The target is the Gp37 protein from Bacteroidota.

Target sequence: MPEDLLLSPEESLYQQIIQRVTEKVPEVRYIDLDLGQLENYELRPPVSWPCLLIDLDESRYSDTGNKLYQVVELAITFRIGLVKYTDSNNLTPTNIRPNALKYFRLENKLFMALHGWEPEGFGPLTRFGAGTEKRDDDIRVRVVRYQLCYTDMTAAPQSTKVARPTPTINKG

Starting minibinder sequence: GAAELRAAAEAAMEEFHRQMREALRRLGDQGGEPFRRAKSRLMDAHAAEVARLVEQSEREDRERRRQ

Modelled complex:
């Protein structure tokens, strides 16, 4: 039971990212793990727009000589999803065009919220890549990649004191 | 014992994150090779420090058992 109440590093990181993005980028209407929602519509719940899909991607581990403590470099891929209903050309009135340029605005807000930010128990996130995902449908996706470092102590014997916070998640 | 080792490892982790923050502030605004090299060195140094703490803890446990 107590072990079920303690979050793994990835769970803790994910919950903190949701909280941070909810606070700093409230324009995002849907935040979830990337479970293929944009590729497998019939198998996954529909998203709301704009969406942010999170993949806790590649981990690289440094050998400490002790398998109970690992130093980890973790890459995180964010996909910012928007529906392509608004043309960005200059024929569209300015007050109608915000959706066509909205993902640049969202990417910038995400960068301001995340780059250099240290989630509890983790080192600072740093952006190292960004690009537009090529698609054949009406969905526009901006892919941004961040990395961070932390020390994984999950396998180490636990102290009798709680060392990590237990955050509450309300984002659906 | 195990509690002292975990506390020391957590303190080392906090120092490592502080060093990463400082490296990012000095070097990381461009995402370039100087920051990547500093990060690699800091990760290696941190892994070595954790290994040292574990070895120190095991040595202290052996000495305690001799008494």
């Amino acid at each position: 039971m107590p072990e079920d109440l303690l979050l793994s590093p990835e769970e803790s990181l994910y919950q903190q990212i949701i909280q941070r993005v909810t606070e700093k980028v409230p324009e995002v209407r849907y935040i979830d793990l990337d479970l293929g929602q944009l590729e497998n519509y019939e198998l996954r719940p529909p998203v709301s727009w704009p969406c942010l899909l999170i993949d806790l991607d590649e981990s690289r581990y440094s050998d400490t000589g002790n398998k109970l403590y690992q130093v980890v470099e973790l890459a995180i891929t964010f996909r910012i999803g928007l529906v392509k209903y608004t043309d960005s050309n200059n024929l569209t009135p300015t007050n109608i065009r915000p959706n066509a340029l909205k993902y640049f605005r969202l990417e910038n807000k995400l960068f301001m919220a995340l780059h250099g930010w240290e989630p509890e128990g983790f080192g600072p996130l740093t952006r190292f890549g960004a690009g537009t995902e090529k698609r054949d449908d009406d969905i526009r996706v901006r892919v941004v990649r961040y990395q961070l470092c932390y020390t994984d102590m999950t396998a180490a014997p636990q102290s009798t004191k709680v060392a990590r916070p237990t955050p509450t998640i309300n984002k659906g | 014992g195990a509690a002292e080792l975990r506390a020391a490892a957590e303190a080392a982790m906090e120092e490592f994150h502080r060093q990463m923050r400082e490296a990012l502030r000095r070097l990381g605004d461009q995402g370039g090779e100087p920051f990547r090299r500093a990060k690699s060195r800091l990760m290696d140094a941190h892994a070595a420090e954790v290994a040292r703490l574990v070895e120190q803890s095991e040595r202290e446990d052996r000495e305690r058992r001799r008494q």

All structures and binding effects described here were predicted by computation, and none was measured in a laboratory.

## Design 1: K39Q

K39Q was computed to be roughly neutral against the starting sequence, which served as the first reference. In the binder's second helix, Lys39 had formed a salt bridge with target Glu73, hydrogen-bonded to target Gln147 and rested against target Cys149. Glutamine can form hydrogen bonds but lacks the charge for a salt bridge. The variant could not be placed reliably on the target, so contacts did not explain the tie. Lys39 stayed.

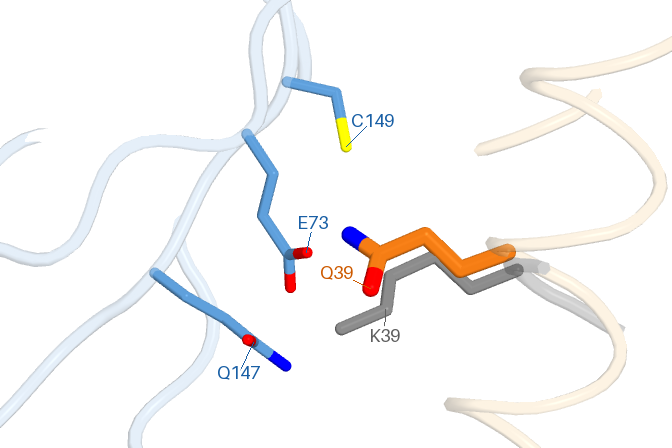
K39Q, with the old side chain in gray, the new one in orange, and target Glu73, Gln147 and Cys149 in blue. Dashes in these pictures mark polar contacts in a single prediction; only those that persist from model to model count as bonds in the text.

## Design 2: A9V

A9V, in the first helix, was computed to be strongly favorable, and this design became the reference. Binder Ala9 had touched target Tyr69 and Met153. Valine kept the Tyr69 contact, while its contact with Met153 appeared in only some models. Since it gained no new partner, the benefit may have come from a closer fit, with the branched nonpolar side chain filling space beside the tyrosine ring that alanine had left open.

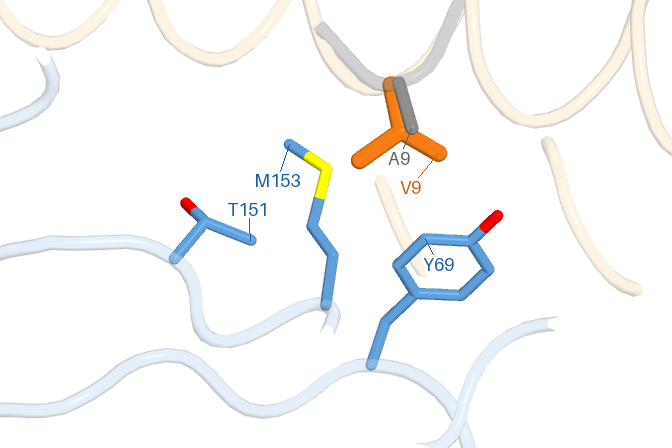
A9V beside target Tyr69, Thr151 and Met153.

## Design 3: K39M

On the new reference, K39M was computed to be strongly unfavorable and was dropped. Methionine resembles lysine in length but could not reproduce its salt bridge to target Glu73 or donate its hydrogen bond to target Gln147, and no dependable bound arrangement emerged. Because uncharged glutamine had been tolerated, polarity may have mattered more than charge itself, although the two substitutions were made in different backgrounds.

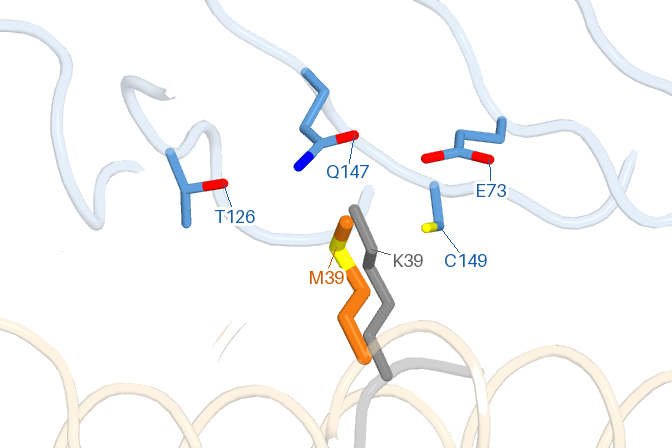
K39M with target Glu73, Thr126, Gln147 and Cys149.

## Design 4: M20L+F35Y

The pair M20L+F35Y was computed to be favorable, and both substitutions joined Val9 in the reference. In the first helix, Leu20 lay against target Pro124, as methionine had. In the second, Tyr35 took over phenylalanine's contact with target Thr126. Leucine has less flexibility to lose on binding, and tyrosine adds a hydroxyl suited to a partly exposed site. Either could have helped, but the unchanged partners gave no way to assign the credit.

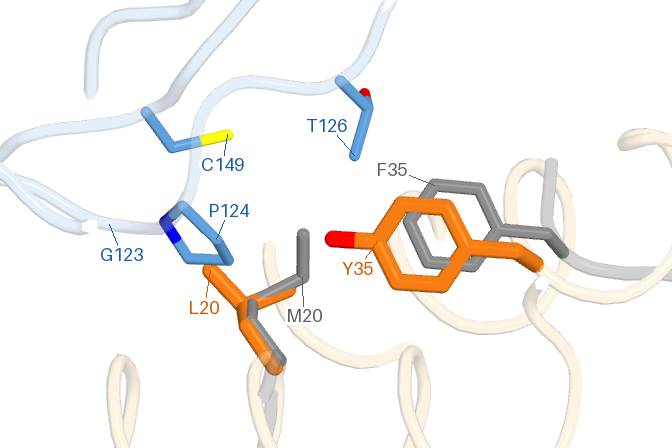
M20L+F35Y near target Gly123, Pro124, Thr126 and Cys149.

## Design 5: M43Y+V54N

Little net change was computed for M43Y+V54N, both in the second helix, so the reference stood. Binder Met43 had contacted target Glu73 and Cys149. Tyrosine kept those partners, extended to target Ser62, Val71 and Val72, and hydrogen-bonded to the target backbone at Arg60, Ser62 and Val71.

Binder Val54 had rested on target Asn66 and Tyr69. Asparagine added a hydrogen bond to the former but let go of the latter, and binder Val50 also lost touch with that ring. Gains at one site may have offset losses at the other, or neither may have mattered much. A richer set of contacts did not guarantee better predicted binding.

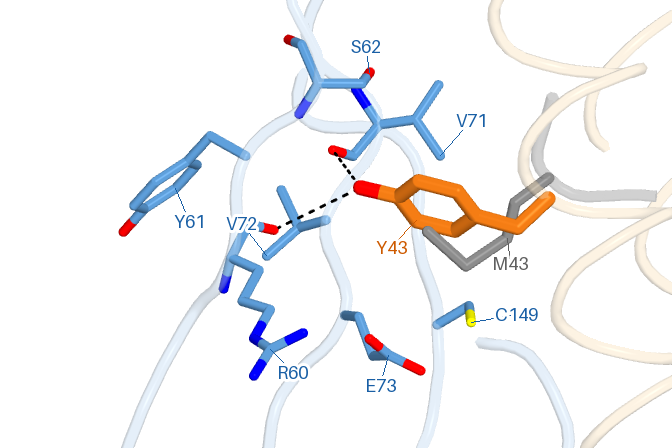
M43Y among target Arg60, Ser62, Val71, Val72, Glu73 and Cys149.

## Design 6: L5Y+F16W

Enlarging two first-helix residues with L5Y+F16W was computed to be unfavorable, and neither was kept. Binder Tyr5 met target Tyr69 just as leucine had. Binder Trp16 retained phenylalanine's contact with target Cys149 and also reached target Val71 and Tyr150. Elsewhere, binder Met43 traded target Cys149 for Val72, and binder His17 lost its hydrogen bond to the backbone of target Gly123. The bulky indole may have crowded its neighbors, though its effect was not separated from that of L5Y.

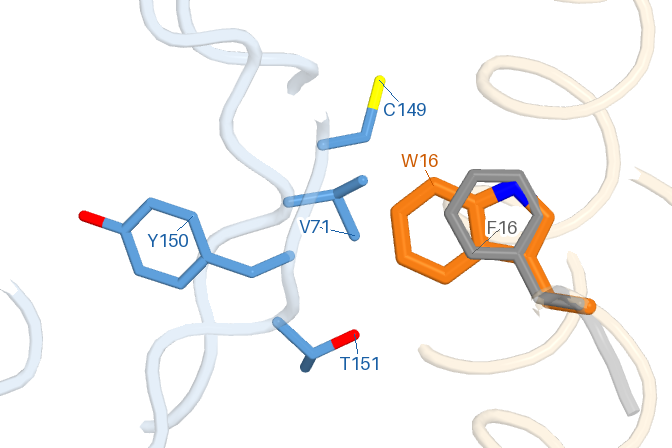
F16W with target Val71, Cys149, Tyr150 and Thr151.

## Design 7: R21K+H46T

R21K+H46T was computed to be highly unfavorable, leaving the reference unchanged. Arg21, in the binder's first helix, had made a salt bridge with target Glu118. His46, in the second, had leaned on target Val71 and hydrogen-bonded to target Thr151. The variant's position on the target was too uncertain to reveal new contacts. Lysine preserves charge and threonine can hydrogen-bond, but each is shorter than the residue it replaced, so one or both may have lacked the necessary reach or geometry.

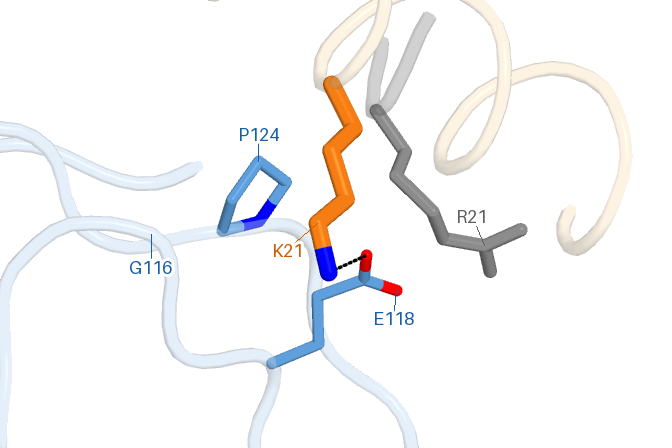
R21K near target Gly116, Glu118 and Pro124.

## Design 8: V9F+L20V

An unfavorable effect was computed for V9F+L20V, so the binder kept Val9 and Leu20. Phenylalanine still touched target Tyr69 but missed target Met153, which valine reached in this comparison. Binder Val20 remained on target Pro124. Binder Glu10 also lost target Met153, and binder His17 lost its hydrogen bond to target Gly123. A ring may have been too large for position 9, or valine too short for position 20, and the paired change could not distinguish these possibilities.

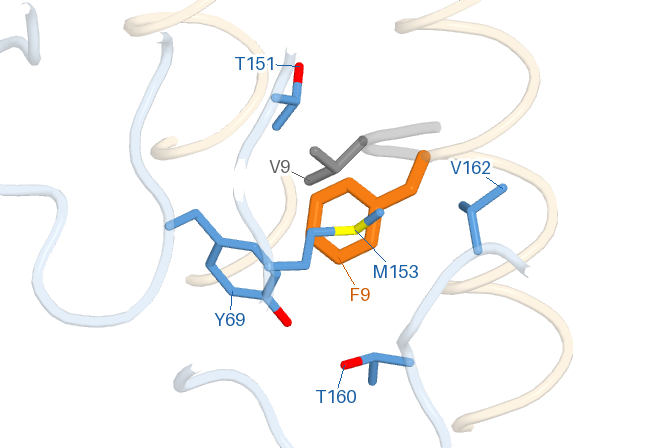
V9F alongside target Tyr69, Thr151 and Met153.

## Design 9: Y35R+A47L

In the second helix, Y35R+A47L was computed to be strongly unfavorable and was set aside. Binder Tyr35 had sat against target Thr126, which arginine only grazed. Binder Leu47 kept alanine's contact with target Ser62 and added target Val71. Packing was also lost between binder Leu24 and target Thr126, binder Lys39 and target Cys149, and binder Val50 and target Tyr69. Such scattered losses suggested that the helices had shifted, whether from removing the ring, adding bulk at position 47, or both.

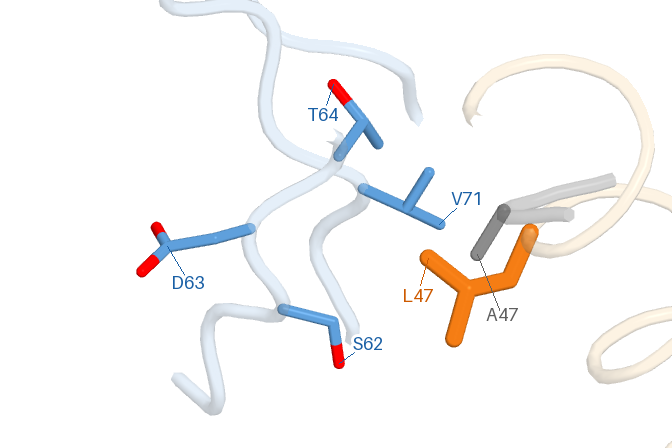
A47L with target Ser62, Asp63, Thr64 and Val71.

## Design 10: H17W+H46Q

Replacing both binder histidines through H17W+H46Q was computed to be very unfavorable, and the reference held. His17 had nestled against the target loop at Phe122 and Gly123 and hydrogen-bonded to its backbone, while His46 had engaged target Val71 and Thr151. No trustworthy model of the new complex was obtained. Histidine combines a compact ring with donor and acceptor atoms, a combination that neither tryptophan nor glutamine offers. This design and Design 7 both removed His46, which hinted at its importance without isolating it.

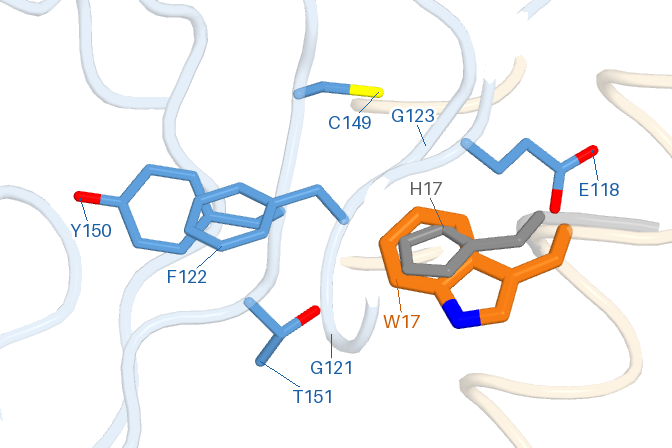
H17W beside target Glu118, Gly121, Phe122, Gly123 and Tyr150.

## Design 11: R6A+E10Q

R6A+E10Q, early in the first helix, was computed to be about neutral and was not adopted. Binder Arg6 and Glu10 had both lain against target Met153. Afterward, alanine merely brushed target Tyr69, and glutamine touched target Pro165. The original contacts may have contributed little, as often happens with long charged side chains near solvent, or the new ones may have compensated.

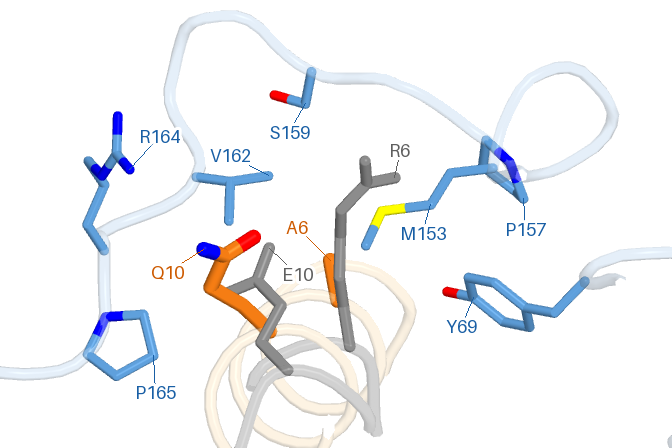
R6A+E10Q with target Tyr69, Met153, Pro157 and Pro165.

## Design 12: M13H

The single substitution M13H was computed to be unfavorable, so methionine remained. From the first helix, binder Met13 had covered target Thr151 and Met153. Histidine kept both partners and added a hydrogen bond to the threonine. Binder Arg6 gained contact with target Tyr69, but binder His17 again lost its hydrogen bond to target Gly123. A flexible nonpolar chain probably fitted better than a rigid polar ring, since a new hydrogen bond does not always repay the cost of stripping water from a polar group.

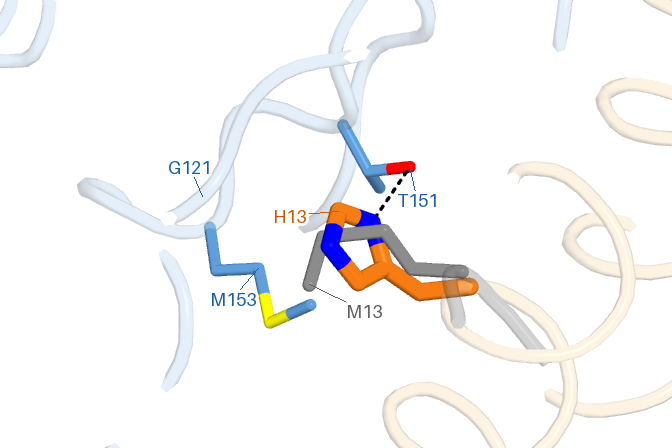
M13H near target Gly121, Thr151 and Met153.

## Design 13: R21H

R21H was also computed to be unfavorable and was discarded. The salt bridge between binder Arg21 and target Glu118 gave way to a hydrogen bond with the same residue. Histidine is shorter and mostly uncharged at neutral pH. With no other substitution present, the result suggested that this acidic loop residue was better served by arginine's long reach and charged guanidinium group.

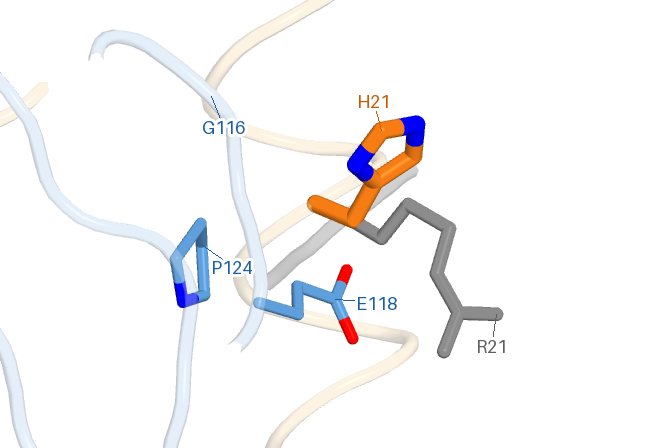
R21H with target Gly116, Glu118 and Pro124.

## Design 14: E10M+A45S

No appreciable difference was computed for E10M+A45S, and the reference was retained. Binder Met10 contacted target Met153 as glutamate had, so a more hydrophobic side chain brought no evident reward. Position 45, in the binder's second helix, had no persistent target contact as either alanine or serine. Together with Design 11, this suggested that binder position 10 accepted varied chemistry.

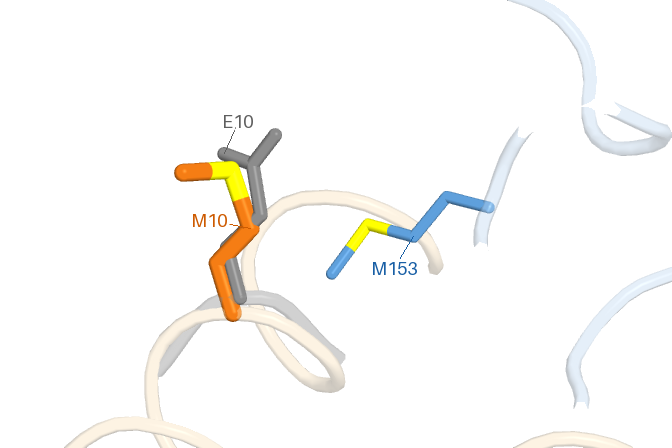
E10M beside target Met153.

## Design 15: R21T+V54R

The combination R21T+V54R was computed to be strongly unfavorable and went no further. Binder Arg21 had paired with target Glu118, and binder Val54 had fitted against target Asn66 and Tyr69. The variant did not settle into a reliable binding position, leaving its contacts unknown. Threonine cannot form the salt bridge, a plausible cost given R21H. Placing a long charged arginine at a compact nonpolar contact may have added to it.

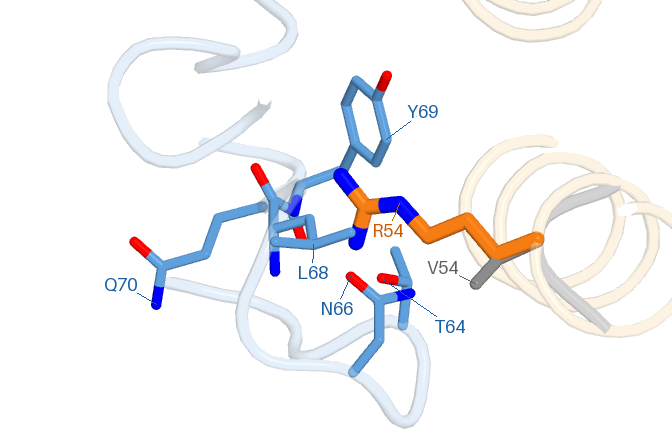
V54R, laid onto the earlier design's pose, with target Thr64, Asn66, Leu68, Tyr69 and Gln70.

## Design 16: L5M

L5M was computed to be essentially neutral, so leucine stayed. Near the start of the binder's first helix, either side chain rested on target Tyr69. The two are similar in size and both nonpolar, and they probably covered this part of the ring about equally well.

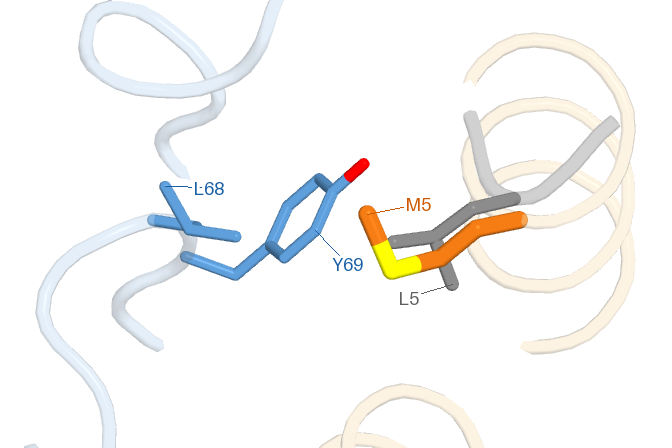
L5M next to target Leu68 and Tyr69.

## Design 17: R36N+S40N

R36N+S40N was computed to be favorable, and the design became the reference. Neither original residue, both in the second helix, had kept a lasting contact with the target. Binder Asn36 now hydrogen-bonded to target Gln147, while binder Asn40 still had no steady partner. Binder Lys39 gave up its own hydrogen bond to that glutamine and lay against it instead. Amides can both donate and accept hydrogen bonds, which made the new pairing a plausible source of the gain, although an indirect contribution from S40N could not be excluded.

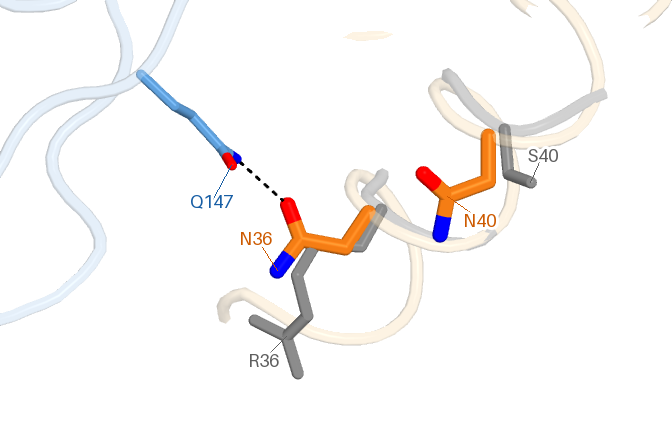
R36N+S40N with target Gln147.

## Design 18: R6Y+K39R

Against the updated reference, R6Y+K39R was computed to be unfavorable and was not carried forward. Binder Tyr6 kept arginine's contacts with target Met153 and Gln158 and added target Ala156, but lost the hydrogen bond to the backbone of target Pro157. Binder Arg39 preserved lysine's salt bridge to target Glu73 and its packing against target Gln147 and Cys149, and it added a hydrogen bond to the glutamine.

Elsewhere, target Met153 gained contact with binder Val9 but lost binder Met13. Target Ser62 lost both its hydrogen bond with binder Asp44 and its contact with binder Ala47. These indirect losses may have outweighed the local gains, with either substitution possibly responsible.

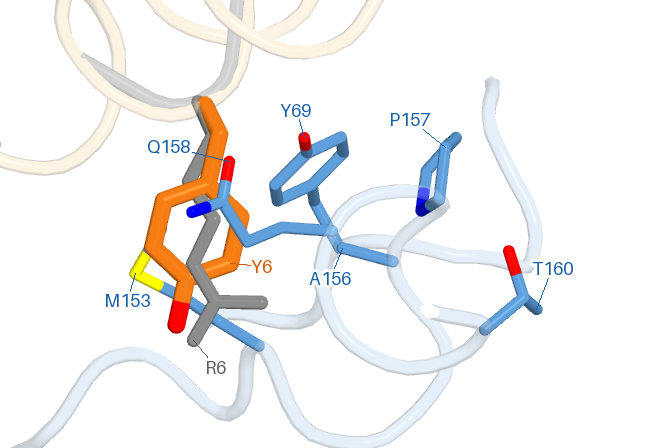
R6Y among target Tyr69, Met153, Ala156, Pro157 and Gln158.

## The best design and what the predictions favor

Design 17 ranked highest, carrying A9V+M20L+F35Y+R36N+S40N. Relative to the starting sequence, this set was computed to be strongly favorable.

Final sequence: GAAELRAAVEAAMEEFHRQLREALRRLGDQGGEPYNRAKNRLMDAHAAEVARLVEQSEREDRERRRQ

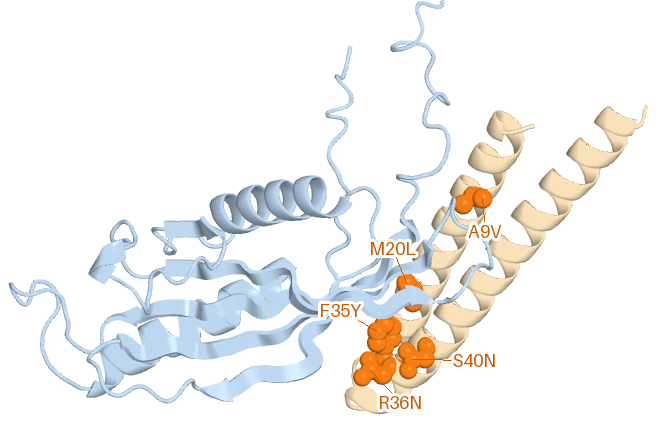
The whole final complex, with the target in pale blue, the binder in pale orange and the side chains that differ from the start as orange spheres.

The predictions favored closely fitting, mostly nonpolar side chains along both binder helices. In the first, Val9 against target Tyr69 gave the only gain traced to a single substitution. Position 5 accepted leucine or methionine, Met13 was preferred to histidine over target Thr151 and Met153, and Phe16 covered target Cys149. Binder Leu20 on target Pro124 and binder Tyr35 on target Thr126 were favorable as a pair. Met43, Ala47, Val50 and Val54 continued the packing along the binder's second helix.

Among polar contacts, the predictions favored binder Arg21 opposite target Glu118, binder Lys39 opposite target Glu73, and binder Asn36, introduced with Asn40, opposite target Gln147. They also supported keeping binder His17 against target Phe122 and Gly123 and binder His46 against target Val71 and Thr151, although neither histidine was changed alone. Binder positions 10 and 45 appeared more permissive.

The clearest things to avoid were methionine at binder position 39 and histidine at 13 or 21, and every design that replaced Arg21 was computed to be unfavorable. Larger residues such as phenylalanine at 9, tryptophan at 16 and leucine at 47 were suspect as well, though each was tried only in a pair. Overall, the predictions favored modest changes in size and shape that left the surrounding packing and salt bridges in place.